Side-chain changes in a minibinder against a phage VRR-NUC domain protein

The target was a VRR-NUC domain-containing protein from an unclassified Caudoviricetes phage, and the sequence used may cover only one domain. Its binding site was a largely hydrophobic surface of strands, bordered by loops and a helical stretch.

Target sequence: MNSKENVATEKVLEKTLAGKLNKIPGIWCIKLSAQFITGIPDRMVICRGGYVAFVEVKGTGLKPRRSQEVIHDKIRALGFDMFVLDNPEQRDKMIEYFKSKVKPIEPITKVMSL

Starting minibinder, 78 residues: MDPSARRLDRTVRRDPNASPERRREQVRRVLVDAADAGANEDDMSDAFQLAFATLVGVPGGPDALADALREAYRRRFE

The two are predicted to dock like this:
């Protein structure tokens, strides 16, 4: 994708991010509805193996509002990664990043040969 | 609202003076119980948001929330 095509609306970026992530085995991208907390991020991403992170999606060139930044800082203080993305190139890099966080399911059963 | 989140909300209202340790355990139980019950996306969103709001400003709350989410994921998917 060249730089002229590196623009998208928030709706397109969020829909394509979640759609692509939820097709990857071991990833659950959960929409967070702002029913209780104003400024909660758009998505919580849970990866097999225990990695959890949060993503705020903005239309290209836009930044989180102050109320969102306050919540984002609290999430970071809890020790979670909190990402902001505003373009298709960042979305694609983030998808590869989350894919790299997925761990294989390890069999518990072991044959004791020694 | 998820039933586990509804329970947390009621518990917090009935016990406004609970210790930080009790708050941390209440949140852990809600998230783990939701995961064990196979909570859908909306249920997990509700449970997370109430847990987050419950632990903001509670001593040890940040670590407890992180640990509870990691345990909930393990229970749900492993």
């Amino acid at each position: 994708m060249n730089s002229k095509e590196n623009v998208a609306t928030e709706k397109v970026l969020e829909k394509t991010l979640a759609g692509k992530l939820n097709k990857i085995p071991g990833i659950w991208c959960i929409k967070l509805s702002a029913q209780f907390i104003t400024g909660i991020p758009d998505r919580m991403v849970i990866c097999r193996g225990g990695y959890v992170a949060f993503v705020e999606v903005k239309g290209t060139g836009l930044k989180p509002r102050r109320s969102q930044e306050v919540i984002h800082d609290k999430i970071r203080a809890l020790g979670f990664d909190m990402f902001v993305l505003d373009n298709p190139e960042q979305r694609d890099k983030m998808i590869e990043y989350f894919k790299s966080k997925v761990k294989p399911i390890e069999p518990i059963t072991k044959v004791m040969s020694l | 609202m998820d039933p586990s989140a509804r329970r947390l909300d009621r518990t917090v209202r009935r016990d406004p003076n609970a210790s930080p340790e009790r708050r941390r355990e209440q949140v852990r139980r809600v998230l783990v119980d939701a995961a064990d019950a196979g909570a859908n996306e909306d249920d997990m969103s509700d449970a997370f948001q109430l847990a987050f709001a419950t632990l903001v400003g509670v001593p040890g709350g940040p670590d407890a929330l992180a640990d509870a989410l990691r345990e909930a994921y393990r229970r749900r998917f492993e």

All structures and binding changes described here were predicted by computation, not observed in an experiment.

The starting binder engaged mainly through helices 3 and 4. On helix 3, F48 lay against target L32, M44 and F54, F52 reached target I37, K74, I75 and L78, and S45 and Q49 hydrogen-bonded to the backbone of a target loop. On helix 4, R76 and F77 rested on target W28. Each variant was made from the incumbent, the best design up to that point, and ranked against it.

1. A39Y replaced a loop alanine that only grazed target W28. Owing to this mutation, the predicted complex weakened, and the starting design remained the incumbent. The variant could not be placed reliably on the target, so a poor fit for the large ring is only a guess.

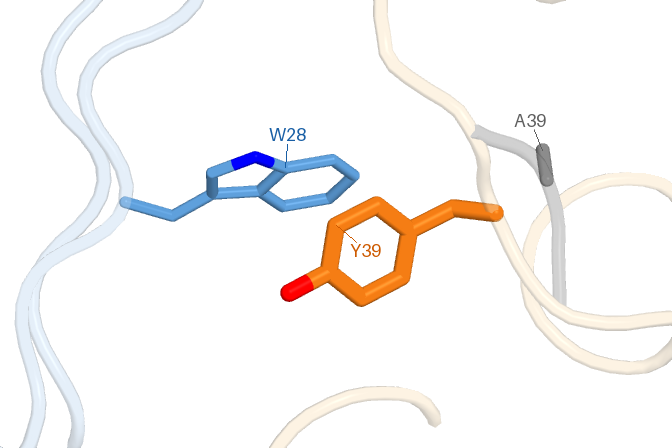
A39Y laid onto the earlier pose beside target W28, with the old side chain gray, the new one orange and the target blue. Throughout, dashed lines are the polar contacts of just the one model drawn; the text goes by what most predictions agree on, which may be fewer bonds.

2. Y73M changed a helix 4 tyrosine that touched target I46 and R48 and hydrogen-bonded to the backbone of target G26. It was likely a wash for predicted binding and was not kept. Methionine met target W28 and I46, while binder F77 picked up target G26, I27 and R48, perhaps compensating for the tyrosine.

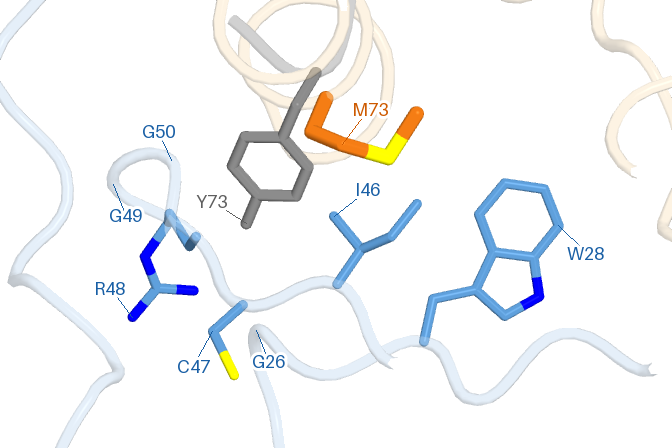
Y73M among target G26, W28, I46 and R48.

3. A39I put a branched side chain on the loop alanine that brushed target W28. Taken on its own, it appeared binding-neutral in the model, and alanine stayed. Isoleucine made no lasting contact, suggesting that added hydrophobic bulk had little to gain here.

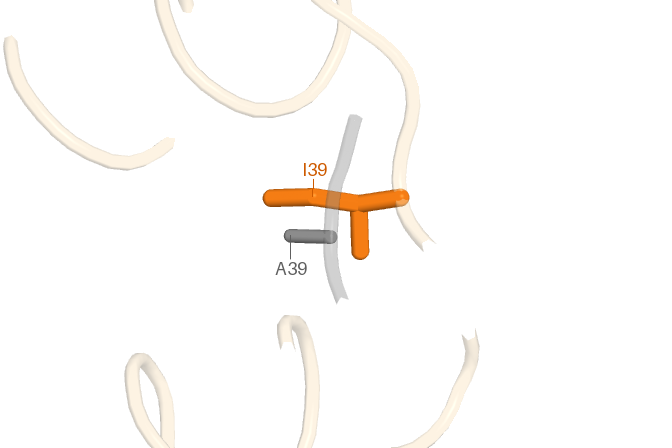
A39I, with no target residue near enough to be drawn.

4. G61W placed tryptophan at a helix 4 glycine that had no consistent target contact. Against the incumbent, it was predicted to lose on binding and was dropped. No dependable pose emerged, so contacts could not explain the loss.

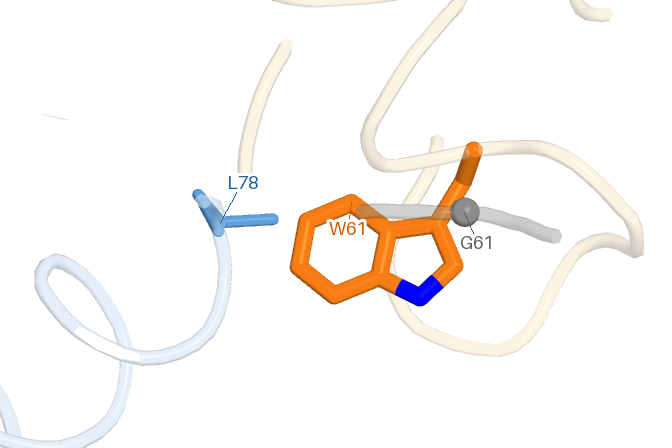
G61W beside target L78.

5. L65Y enlarged a helix 4 leucine that lightly touched target F80. The modelled complex weakened greatly, and leucine was retained. The variant's placement was uncertain, but a bulky ring with a polar tip may have been hard to accommodate near this hydrophobic surface.

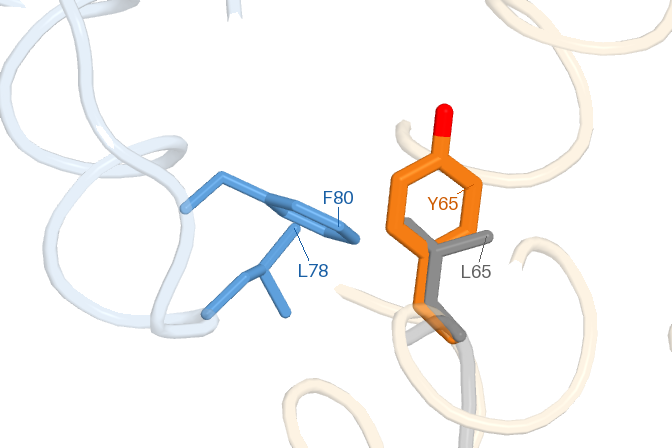
L65Y laid onto the earlier pose, with target L78 and F80.

6. Q49W replaced a helix 3 glutamine that hydrogen-bonded to the backbone of target S33, F36 and I37 and leaned on target F36 and I40. It was a predicted setback and was discarded. No pose could be trusted, though a rigid indole would be unlikely to reproduce the bonds of glutamine's amide, which both donates and accepts.

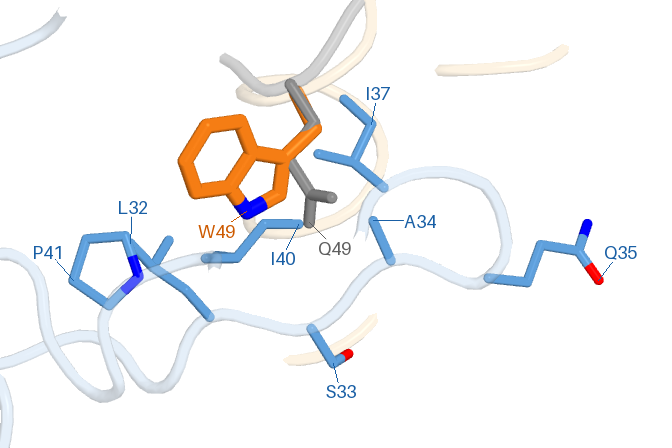
Q49W with target L32, S33, Q35, I37 and I40.

7. L69A trimmed a helix 4 leucine that had no stable contact with the target. On its own, it appeared to favor binding in the model, and this variant became the incumbent. Alanine now touched target I46. Binder F48 traded target L32 for I30 and I46, and binder S45 gained a hydrogen bond to the backbone of target K31, while binder E41 lost its own bond there and its contact with target I30. The smaller residue probably let the helices settle differently against the strands. Removing atoms can create contacts.

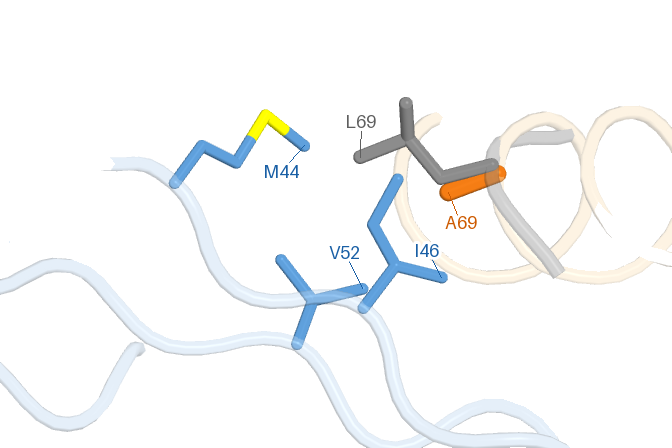
L69A with target M44, I46 and V52, the old binder laid onto the new pose.

8. S45Q lengthened the helix 3 serine that hydrogen-bonded to the backbone of target K31 and S33. Against the incumbent, it lost heavily on predicted binding and was rejected. Glutamine lay against target I30 and K31 but made neither bond, and a new hydrogen bond from binder Q49 to target S33 did not rescue it. Polarity alone was apparently insufficient without serine's short reach.

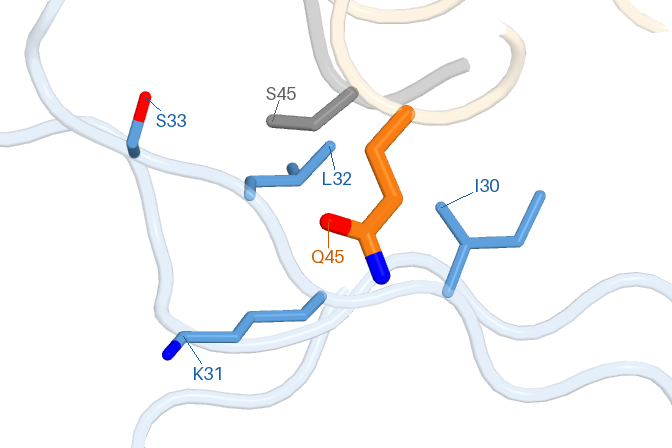
S45Q alongside target I30, K31, L32 and S33.

9. Q49S shortened the glutamine that, in this incumbent, bonded to the backbone of target S33 and touched target F36 and I40. Owing to the mutation, the predicted complex strengthened greatly, and Q49S was carried forward with L69A. Serine preserved the S33 bond and the F36 contact. Binder E41 and D46 gained hydrogen bonds to target W28 and Q35, respectively, and binder F52 reached target I71, although some contacts went, including the bond from binder Y73 to target G26. A compact side chain plausibly let helix 3 sit more comfortably along the loop.

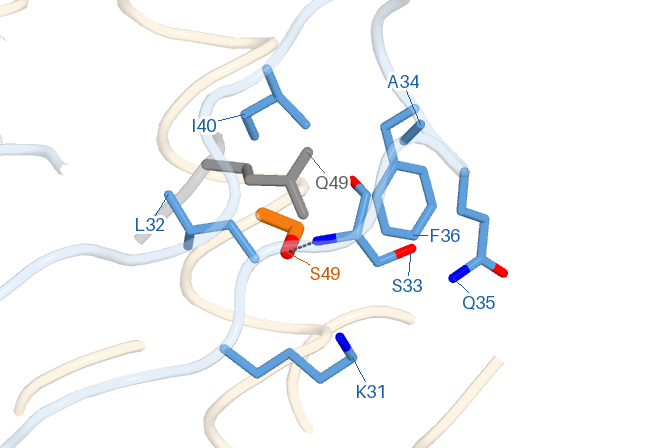
Q49S with target S33, Q35, F36 and I40.

10. S45W replaced the serine that now touched target K31 and hydrogen-bonded to its backbone. It was predicted to be a severe setback, and serine stayed. There was no reliable pose to inspect, but as with glutamine, added size and loss of the hydroxyl were the likely problems.

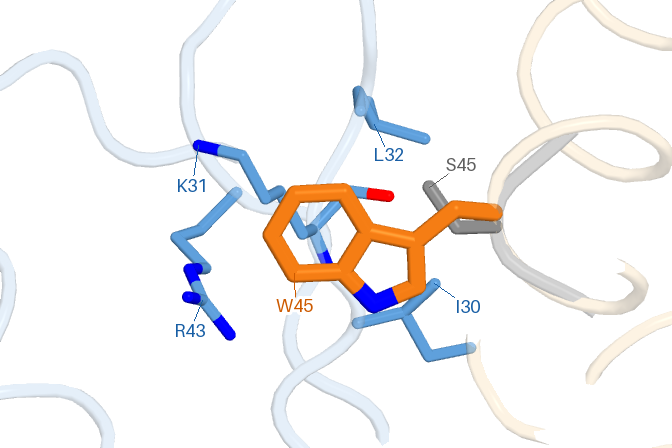
S45W laid onto the earlier pose, with target I30, K31, L32 and R43.

11. D42E and Y73F paired a helix 3 aspartate that had no regular target partner with the tyrosine lying on target G26, W28, I46 and R48. Taken together, they appeared binding-neutral in the model, and neither was kept. Glutamate found no partner either. Phenylalanine held the tyrosine's contacts and added target I27, suggesting that the hydroxyl was dispensable.

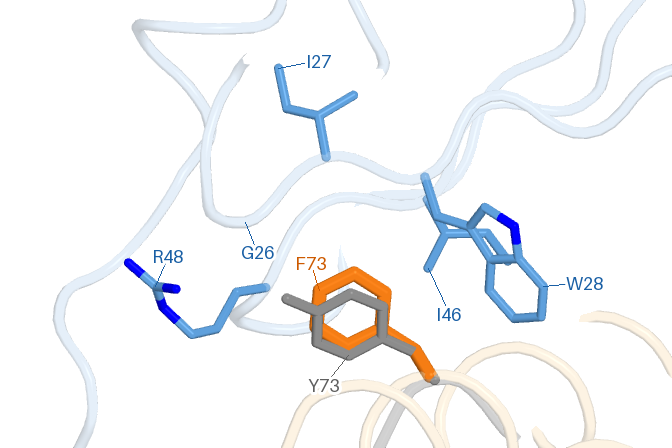
Y73F with target G26, I27, W28, I46 and R48.

12. M44D and D46I altered helix 3, where binder M44 rested on target W28 and binder D46 hydrogen-bonded to target Q35. Against the incumbent, the pair lost badly on computed binding and was set aside. The new aspartate still met W28, and isoleucine touched target F36, but binder E41 and R76 both lost their hold on W28. Pressing a charge against an aromatic surface may have been costly, as may losing the Q35 bond, and the two effects could not be separated.

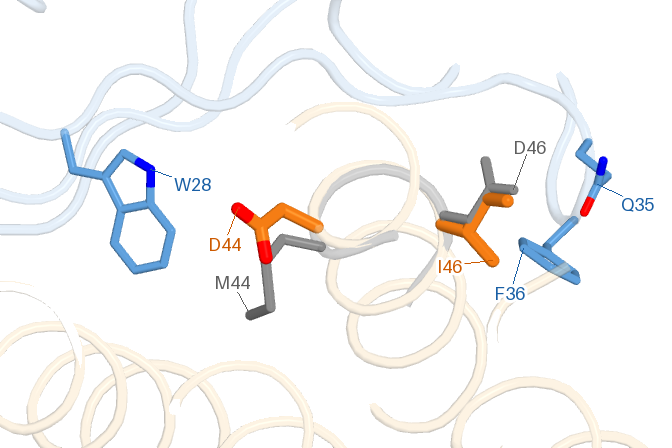
M44D and D46I with target W28, Q35 and F36.

13. A66D put a charge on a helix 4 alanine nestled against target V52 and F80. As a result, the modelled complex weakened, and the incumbent stood. The binder adopted a different pose, in which aspartate made no persistent contact. A carboxylate is expensive to strip of water, which probably made the original hydrophobic seat unfavorable.

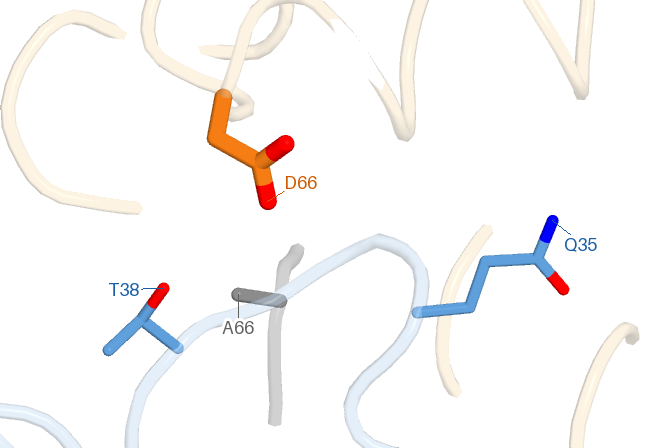
A66D with target Q35 and T38, the old binder laid onto the new pose.

14. A5K and E78N changed a helix 1 alanine that skimmed target F36 and the terminal glutamate that touched target R48. The pair was likely a setback for predicted binding and was not adopted. Neither new residue engaged the target steadily, and other contacts went too, including binder M1 with target F36. Removing an acid beside arginine could have hurt, but the lysine could equally have been responsible.

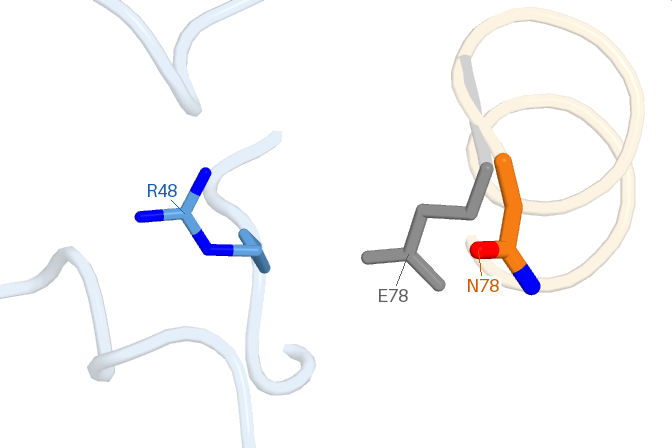
E78N beside target R48.

15. Y73R exchanged the tyrosine covering target G26, W28, I46 and R48 for arginine. Taken on its own, it appeared neutral for predicted binding, so tyrosine remained. Arginine kept the last three contacts despite bringing its positive charge near that of R48. Its long aliphatic stem probably supplied enough packing, much as methionine and phenylalanine had.

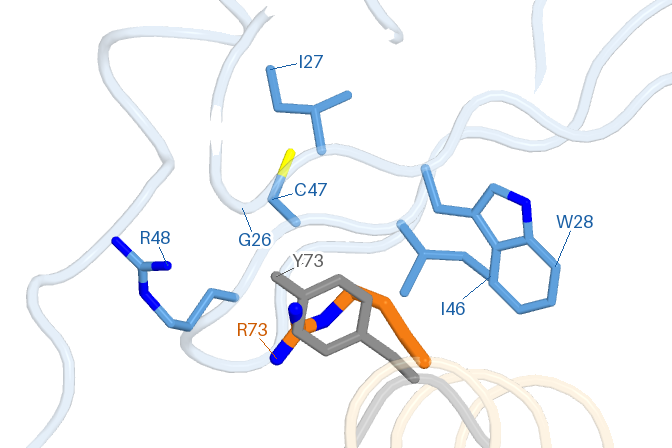
Y73R among target G26, W28, I46 and R48.

16. S45V and L65V introduced valine at the serine bonded to the backbone of target K31 and at the leucine now resting on target M44. Against the incumbent, the variant lost by a wide margin on predicted binding and was dropped. Binder V45 touched K31 without the hydrogen bond, and binder V65 scarcely reached M44. Either loss could have mattered, as could valine's modest helix propensity.

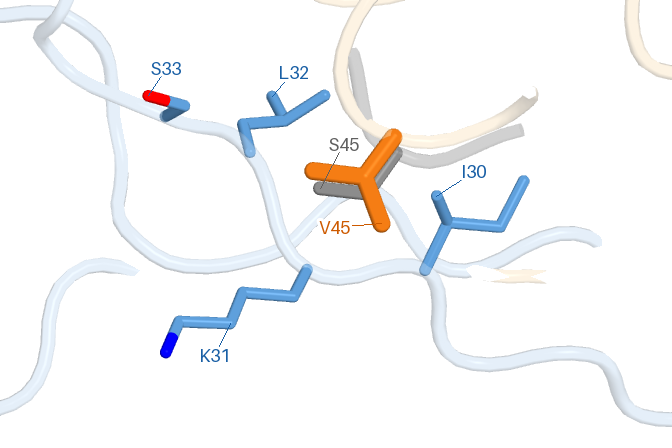
S45V with target I30, K31, L32 and S33.

17. G57D and P62L changed a loop glycine with no sustained target contact and a helix 4 proline that touched target L78. Owing to the pair, the predicted complex strengthened, and both mutations joined the incumbent. Aspartate formed a salt bridge with target K74, and leucine spread across target I75, L78 and F80, although binder D46 lost target Q35 and binder F52 lost target I37. Both new side chains seemed suited to their neighbors, so neither could take sole credit.

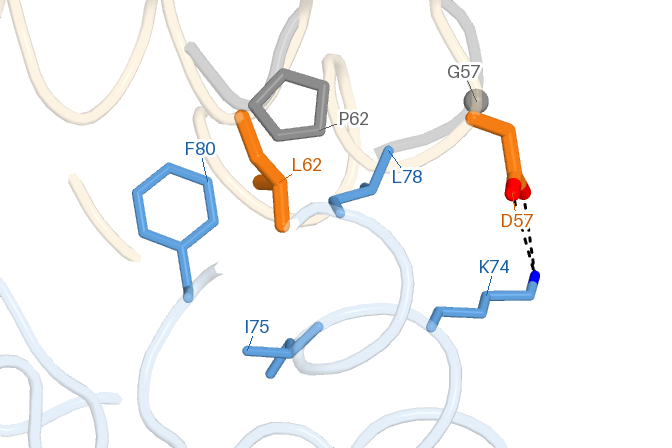
G57D and P62L with target K74, I75, L78 and F80.

18. S49D and F52S replaced the serine that bonded to the backbone of target S33 and touched target F36, along with the ring lying among target I40, F54, I71 and I75. The pair was a predicted setback and was not kept. Aspartate hydrogen-bonded to the backbone of target S33, A34 and Q35, but binder S52 retained only I40. Lost hydrophobic packing may have outweighed the extra bonds, though neither mutation was tested alone.

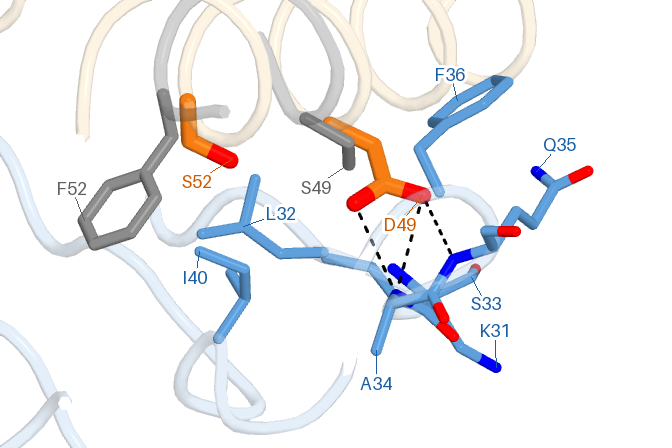
S49D and F52S with target S33, A34, Q35, F36 and I40.

The best design overall carried Q49S, G57D, P62L and L69A. It was predicted to bind far better than the start, with a confidently modelled interface.

Final sequence: MDPSARRLDRTVRRDPNASPERRREQVRRVLVDAADAGANEDDMSDAFSLAFATLVDVPGGLDALADAAREAYRRRFE

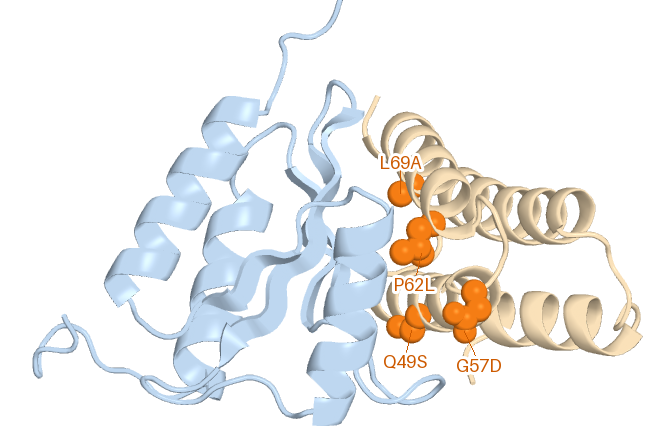
The final complex, with the target pale blue, the binder pale orange and the side chains that differ from the start as orange spheres.

The predictions favored a binder that met the target's K31 to F36 stretch with small polar side chains and covered the neighboring surface with hydrophobic ones. On helix 3, that meant serines at 45 and 49 to bond to the target backbone, methionine at 44 against target W28, and phenylalanines at 48 and 52 over the strands and helix. On helix 4, it meant leucines at 62 and 65, alanines at 66 and 69, and a sizeable side chain at 73, whose exact chemistry mattered little. An acid at binder 57, tested only alongside L62, complemented target K74.

The predictions argued against longer side chains at binder 45, large rings at 39, 49, 61 or 65, and an acid at 66. Less certainly, because the evidence came from paired mutations, they also disfavored an acid at binder 44 and smaller residues at 52 or 65.